# Fitting a helical minibinder to a sulfur carrier protein

A surface that mixes exposed hydrocarbon with free backbone groups poses a double problem: a partner must cover the nonpolar side chains while replacing any hydrogen bonds to water that it displaces. The molybdopterin synthase sulfur carrier subunit from a Gammaproteobacteria bacterium presented such a site, with leucine and isoleucine on its strands and flexible methionines in the adjoining loops.

Target sequence: MIKVRYIGMLSTNLEQDEEEVEWNEALSDVAALIDTICEGRAEVWSQSLHQKNLLISVNNSMVKANQLLSDGDEVMLLPPMSGG

Starting minibinder, 94 residues: SAEKEAAIEFFKLMDNAAQNPEQRKILEALLEDSEEEVVKQLLDLMKSDSAEEIELVVRAAKHAMTVYPDPDKDLLKKLEKKGLEKAAKIKKAQ

Backbone model:
């Protein structure tokens, strides 16, 4: 399982603060994880999670969306600091 | 608030990332145009009654002085100094 946390306004806009996603080899990186999360959900999911400069942490380390994932990883997603 | 929660988690990540060369590069890229918002969030968090949160402001101000290519050093140094004074005052009262 990959644990995903939505921080701040992400949690508010998505009406959810966390979820677990079943790990598999198609979840190769954070970008693939985000695409998987957005599949079949309301448009607000893609609008929120594909925004520019989304902040990403894997196991408390700041990463880019191409960061490779492993089973048991914890992913934290934060809204961009800029742009307000 | 959601804004305060996001700021606290961001400053924790900033504190972590500043000490790691790869994470620091990512931090610098993400923060290129964000100094005004970061300073606003630091000023808001300085209102906290939690010494831990004030100490986070102190560390974040230090990191911001080195993360941005042309930071407002006078303002960031003032934030650091005021944060150290406030954190010490809170701890003494406990």

All structures, and all verdicts on whether binding rose, fell or held, were computed rather than measured.

In the starting model, binder helix 1 crossed the target's strands, helix 2 lay along target Met62 to Lys64 and reached Asn53 and Leu55, and helix 3 met target Met81. Each trial made substitutions in the best binder so far, the incumbent, and was compared with it. Substitutions were carried forward only where stated.

## Trial 1: Asp33Met and Glu37Tyr

With Asp33Met and Glu37Tyr, the design ranked worse. Loop position 33, previously without a lasting contact, reached target Met81, while the tyrosine extended from Met81 to Ser82 and Gly83. Binder Leu31 lost Met81, however, suggesting that the added bulk displaced existing packing.

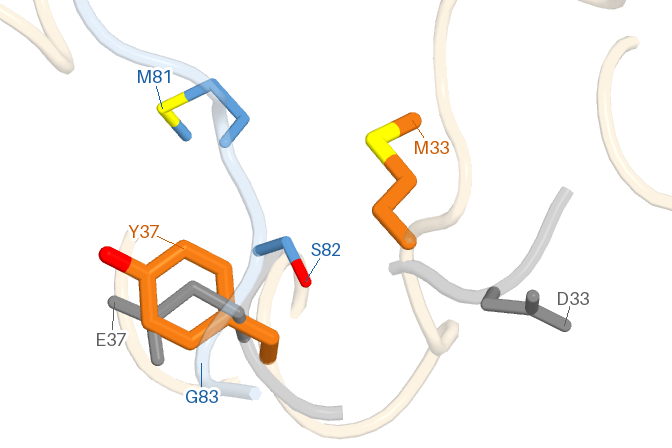
Glu37Tyr and Asp33Met beside target Met81, Ser82 and Gly83, with old side chains gray, new ones orange and target residues blue. Dashes in these pictures mark polar contacts in a single prediction; only those that persist from model to model count as bonds in the text.

## Trial 2: Ile26Val and Ser34Ile

Ile26Val with Ser34Ile ranked worse than the incumbent. On helix 2, isoleucine had spanned target Met62, Val63 and Lys64, whereas the shorter valine reached only Met62. Closer contact between binder Ile34 and target Met81 apparently did not compensate.

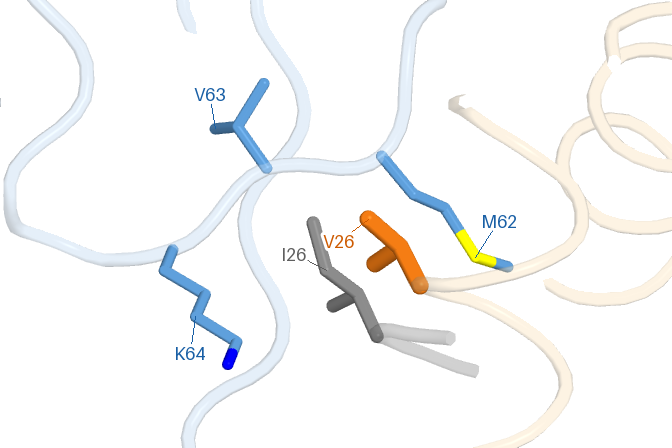
Ile26Val with target Met62, Val63 and Lys64.

## Trial 3: Leu30Lys and Glu37Ser

Leu30Lys and Glu37Ser ranked better, and both were carried forward. On helix 2, lysine preserved leucine's contacts with target Asn53 and Leu55 and added a hydrogen bond to the Leu54 backbone, as befits a hydrocarbon stem tipped with an amine. On helix 3, serine exchanged glutamate's packing against target Met81 for a hydrogen bond to its backbone. Either bond could have contributed to the gain.

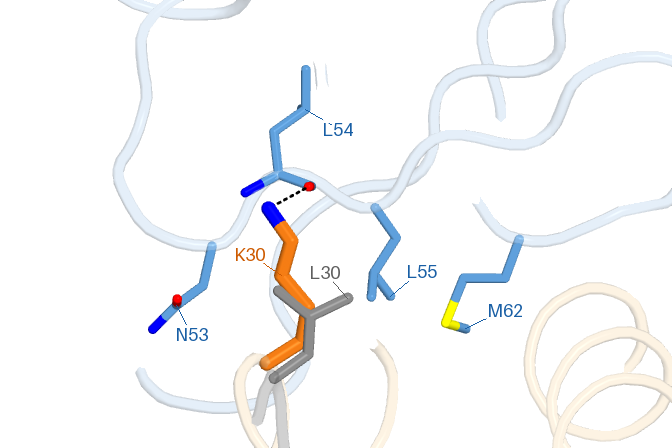
Leu30Lys with target Asn53, Leu54, Leu55 and Met62.

## Trial 4: Ala2Val and Leu13His

The pairing of Ala2Val and Leu13His ranked far worse. Valine, like alanine, touched target Gly8. Further along helix 1, histidine formed a hydrogen bond to target Ser57 but traded Met62 for Met76, and binder Gln23 also lost its hold on Met62. A polar ring may have been poorly suited to these largely nonpolar surroundings.

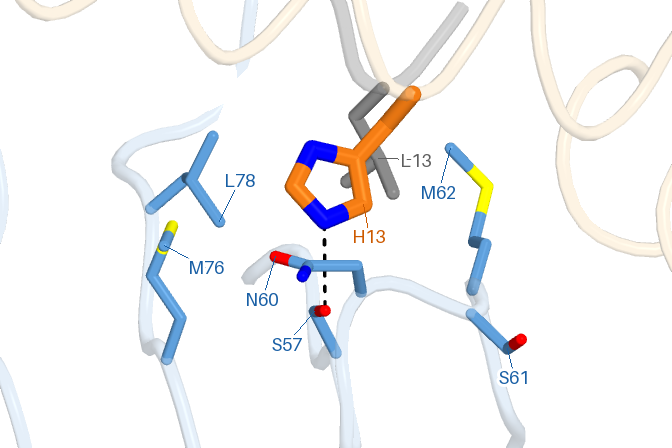
Leu13His among target Ser57, Met62, Met76 and Leu78.

## Trial 5: Gln23Ser and Ser34Tyr

A worse ranking followed Gln23Ser and Ser34Tyr. Serine kept the hydrogen bond from helix 2 to the target's Met62 backbone but lacked glutamine's packing against Ser61 and Met62. Tyrosine bonded to the target's Asn53 backbone while binder Lys30 lost its bond to Leu54, hinting at competition for the same loop.

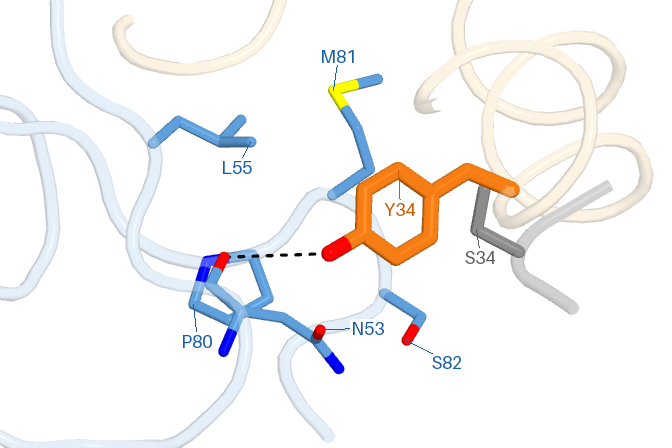
Ser34Tyr near target Asn53, Leu55 and Met81.

## Trial 6: Phe10Leu and Gln23Val

Phe10Leu combined with Gln23Val ranked far worse, and the binder could not be placed reliably. Phenylalanine had bridged target Leu55 and Met81, and glutamine had bonded to the Met62 backbone. Valine's side chain cannot form such a bond, a plausible liability that remained unconfirmed.

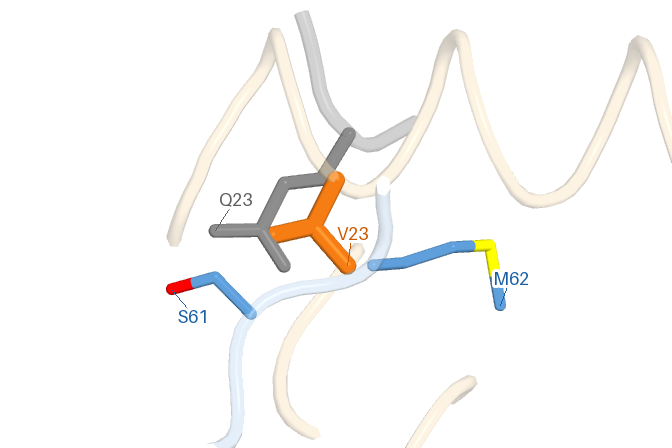
Gln23Val, laid onto the earlier design's pose, beside target Ser61 and Met62.

## Trial 7: Ala2Phe and Gln41Ile

The design bearing Ala2Phe and Gln41Ile ranked far worse. The ring extended position 2 from target Gly8 to Met9 and Thr12. Meanwhile helix 3 loosened around target Met81: binder Ile41 only grazed it, Val38 lost contact and Ser37 lost its hydrogen bond. Those losses may have outweighed the new coverage.

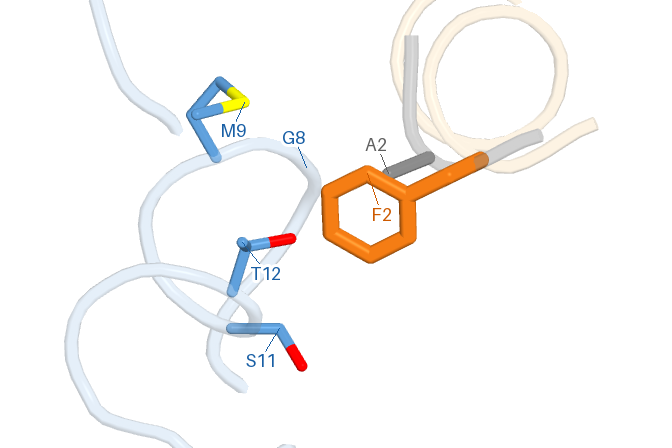
Ala2Phe beside target Gly8, Met9, Ser11 and Thr12.

## Trial 8: Glu5Asp and Phe10Val

Glu5Asp and Phe10Val left the ranking essentially unchanged, and the incumbent stayed. Position 5 was marginal to the interface with either acid. Valine kept target Met81 but gave up Leu55, which suggested that an aromatic ring at binder position 10 was dispensable.

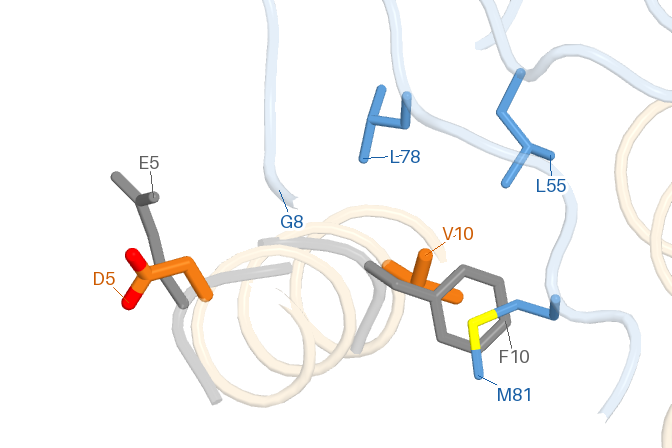
Phe10Val and Glu5Asp with target Gly8, Leu55, Leu78 and Met81.

## Trial 9: Ala29Gln and Ser37Leu

Together, Ala29Gln and Ser37Leu ranked worse. Position 29 remained at the fringe, near target Asn53. Leucine replaced serine's hydrogen bond to the target's Met81 backbone with nonpolar contact. Since nothing shifted elsewhere, the missing bond was the likelier cause.

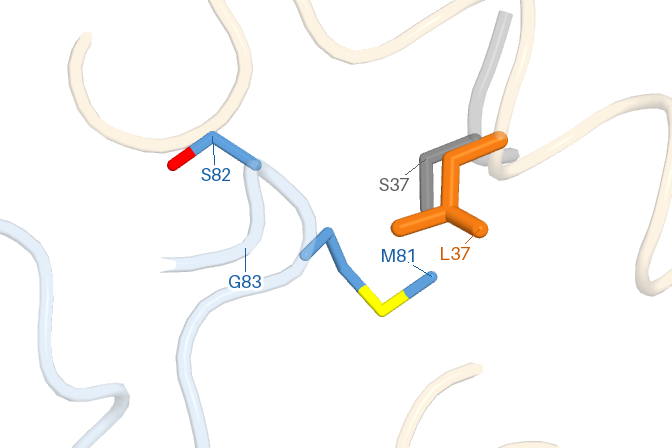
Ser37Leu next to target Met81, Ser82 and Gly83.

## Trial 10: Ala2Leu and Ala17Met

After Ala2Leu and Ala17Met, the design ranked far worse. Leucine reached beyond target Gly8 to Met9 and Thr12, and methionine retained alanine's contact with Met62. Binder Gln23, however, lost both Ser61 and Met62 of the target, including its hydrogen bond. Added bulk on helix 1 may have unseated this part of helix 2.

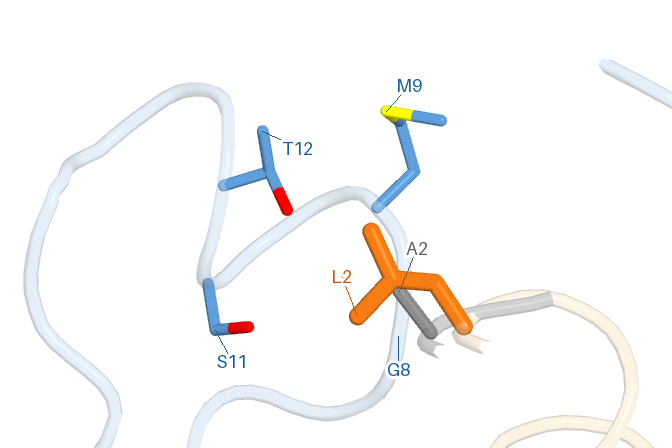
Ala2Leu beside target Gly8, Met9, Ser11 and Thr12.

## Trial 11: Glu9Leu and Gln23Ile

Glu9Leu and Gln23Ile ranked far worse, yielding no trustworthy model of the complex. Glutamate had rested against target Ile7. As in trial 6, a branched hydrocarbon replaced the glutamine that bonded to the target's Met62 backbone, implicating position 23 without isolating it.

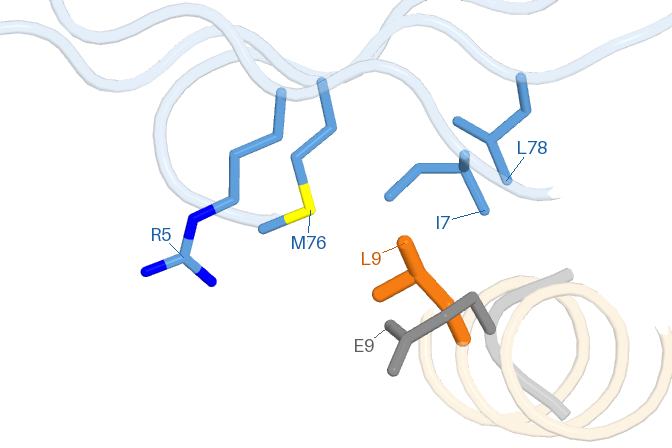
Glu9Leu with target Arg5, Ile7, Met76 and Leu78.

## Trial 12: Leu13His and Ala29Phe

Leu13His, this time with Ala29Phe, ranked far worse. Leucine had lain against target Ser57 and Met62, and alanine had only brushed Asn53. The new arrangement was too uncertain to interpret, although the outcome echoed the earlier histidine result.

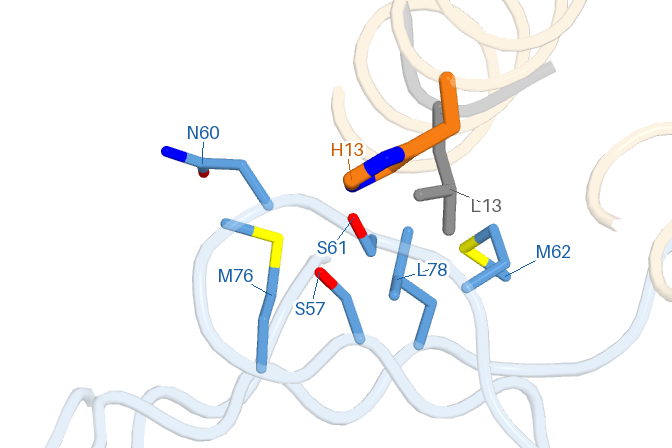
Leu13His among target Ser57, Asn60, Met62 and Met76.

## Trial 13: Asn16Arg and Asp33Gly

With Asn16Arg and Asp33Gly, the design ranked better and became the incumbent. On helix 1, arginine preserved asparagine's hydrogen bond to the target's Asn60 backbone, and its longer side chain also lay against that residue. Glycine gave up only a glancing contact with target Ser82. The gain could have come from the added packing, a more accommodating binder loop or the change in charge.

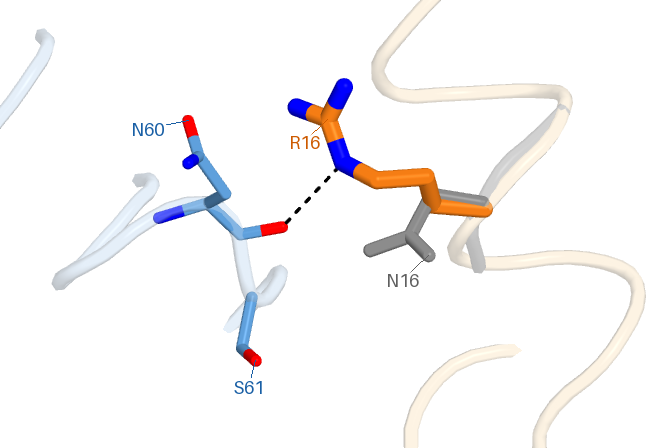
Asn16Arg beside target Asn60 and Ser61.

## Trial 14: Leu13Tyr and Leu31Met

Leu13Tyr plus Leu31Met ranked far worse. Tyrosine kept target Ser57 and reached Met76 and Leu78 but abandoned Met62. On helix 2, methionine failed to maintain leucine's contact with target Met81. Poorer coverage of these two target methionines offered a likely explanation.

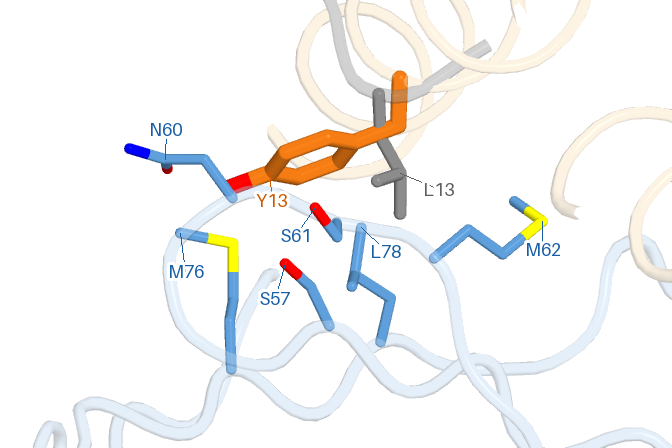
Leu13Tyr among target Ser57, Met62, Met76 and Leu78.

## Trial 15: Lys30Arg and Leu31Phe

The substitutions Lys30Arg and Leu31Phe ranked far worse. Arginine retained lysine's contacts and added a hydrogen bond to the target's Asn53 backbone, but phenylalanine lost target Met81. As in the preceding trial, leucine's shape seemed to matter at position 31, though a cost from arginine could not be excluded.

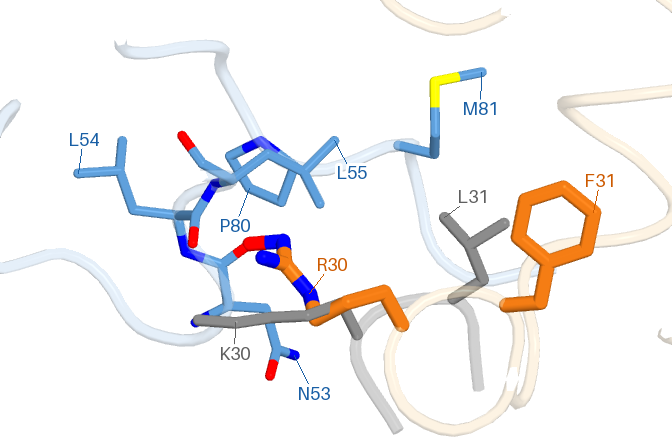
Lys30Arg and Leu31Phe with target Asn53, Leu54, Leu55 and Met81.

## Trial 16: Ile26Val and Ser34Tyr

A far worse ranking came with Ile26Val and Ser34Tyr. This time valine still spanned target Met62 to Lys64. Tyrosine kept serine's contact with target Met81 and bonded to Asn53, while binder Gln23 lost its packing against Met62. These modest changes did not explain so large a decline.

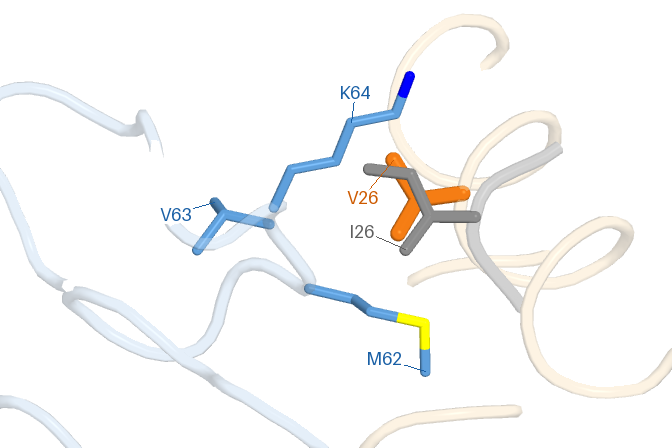
Ile26Val alongside target Met62, Val63 and Lys64.

## Trial 17: Leu13Met and Ile26Trp

Leu13Met and Ile26Trp ranked far worse than the incumbent. Both positions kept their partners, with methionine adding target Leu55 and Leu78 and tryptophan bonding to the Val63 backbone. Binder Gln23 again lost its packing against target Met62. Crowding was possible, but the contacts gave no clear answer.

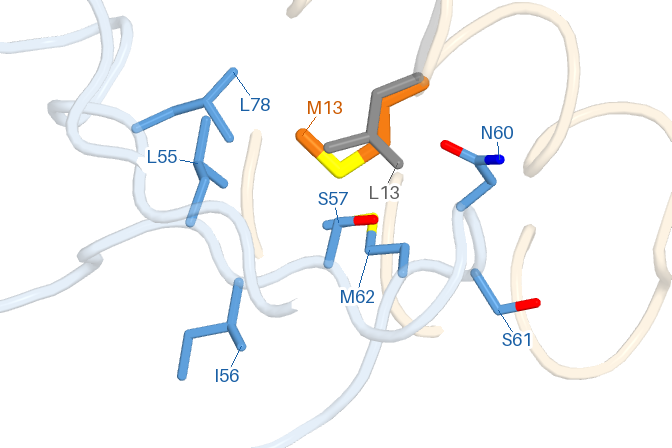
Leu13Met among target Leu55, Ser57, Met62 and Leu78.

## The resulting design

The best design was that of trial 13, carrying Asn16Arg, Leu30Lys, Asp33Gly and Glu37Ser. It ranked better than the start, and its interface was predicted with confidence.

Final sequence: SAEKEAAIEFFKLMDRAAQNPEQRKILEAKLEGSEESVVKQLLDLMKSDSAEEIELVVRAAKHAMTVYPDPDKDLLKKLEKKGLEKAAKIKKAQ

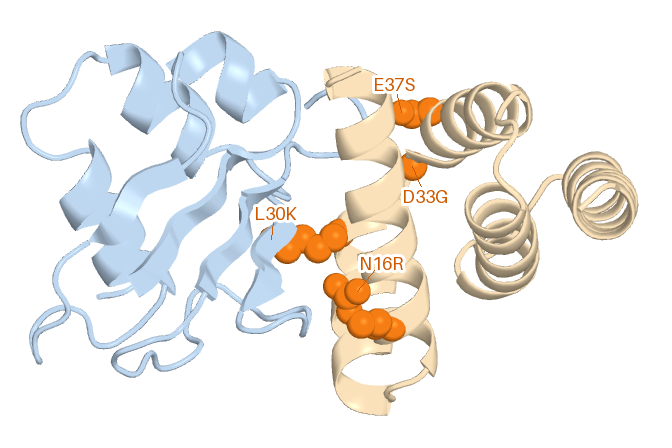
The whole final complex, with the target pale blue, the binder pale orange and side chains that differ from the start as orange spheres.

## What the predictions favored

The predictions favored polar side chains that met the backbone of the target's loops: binder Arg16 at target Asn60, Gln23 at Met62, Lys30 at Leu54 and Ser37 at Met81. Between these anchors they favored medium-sized aliphatic groups, with binder Leu13 and Ile26 against target Met62 and binder Leu31 against target Met81. Binder position 10 appeared to tolerate a smaller hydrophobic residue.

Because substitutions came in pairs, each preference remained an inference. The changes to avoid in the binder were enlarging Ala2 or Ser34, making position 23 or 37 hydrophobic, and replacing Leu13, Ile26 or Leu31 with the other shapes tried. Larger side chains often touched more of the target yet ranked worse. Predicted binding improved when new interactions left the existing backbone bonds in place and kept target Met62 and Met81 covered.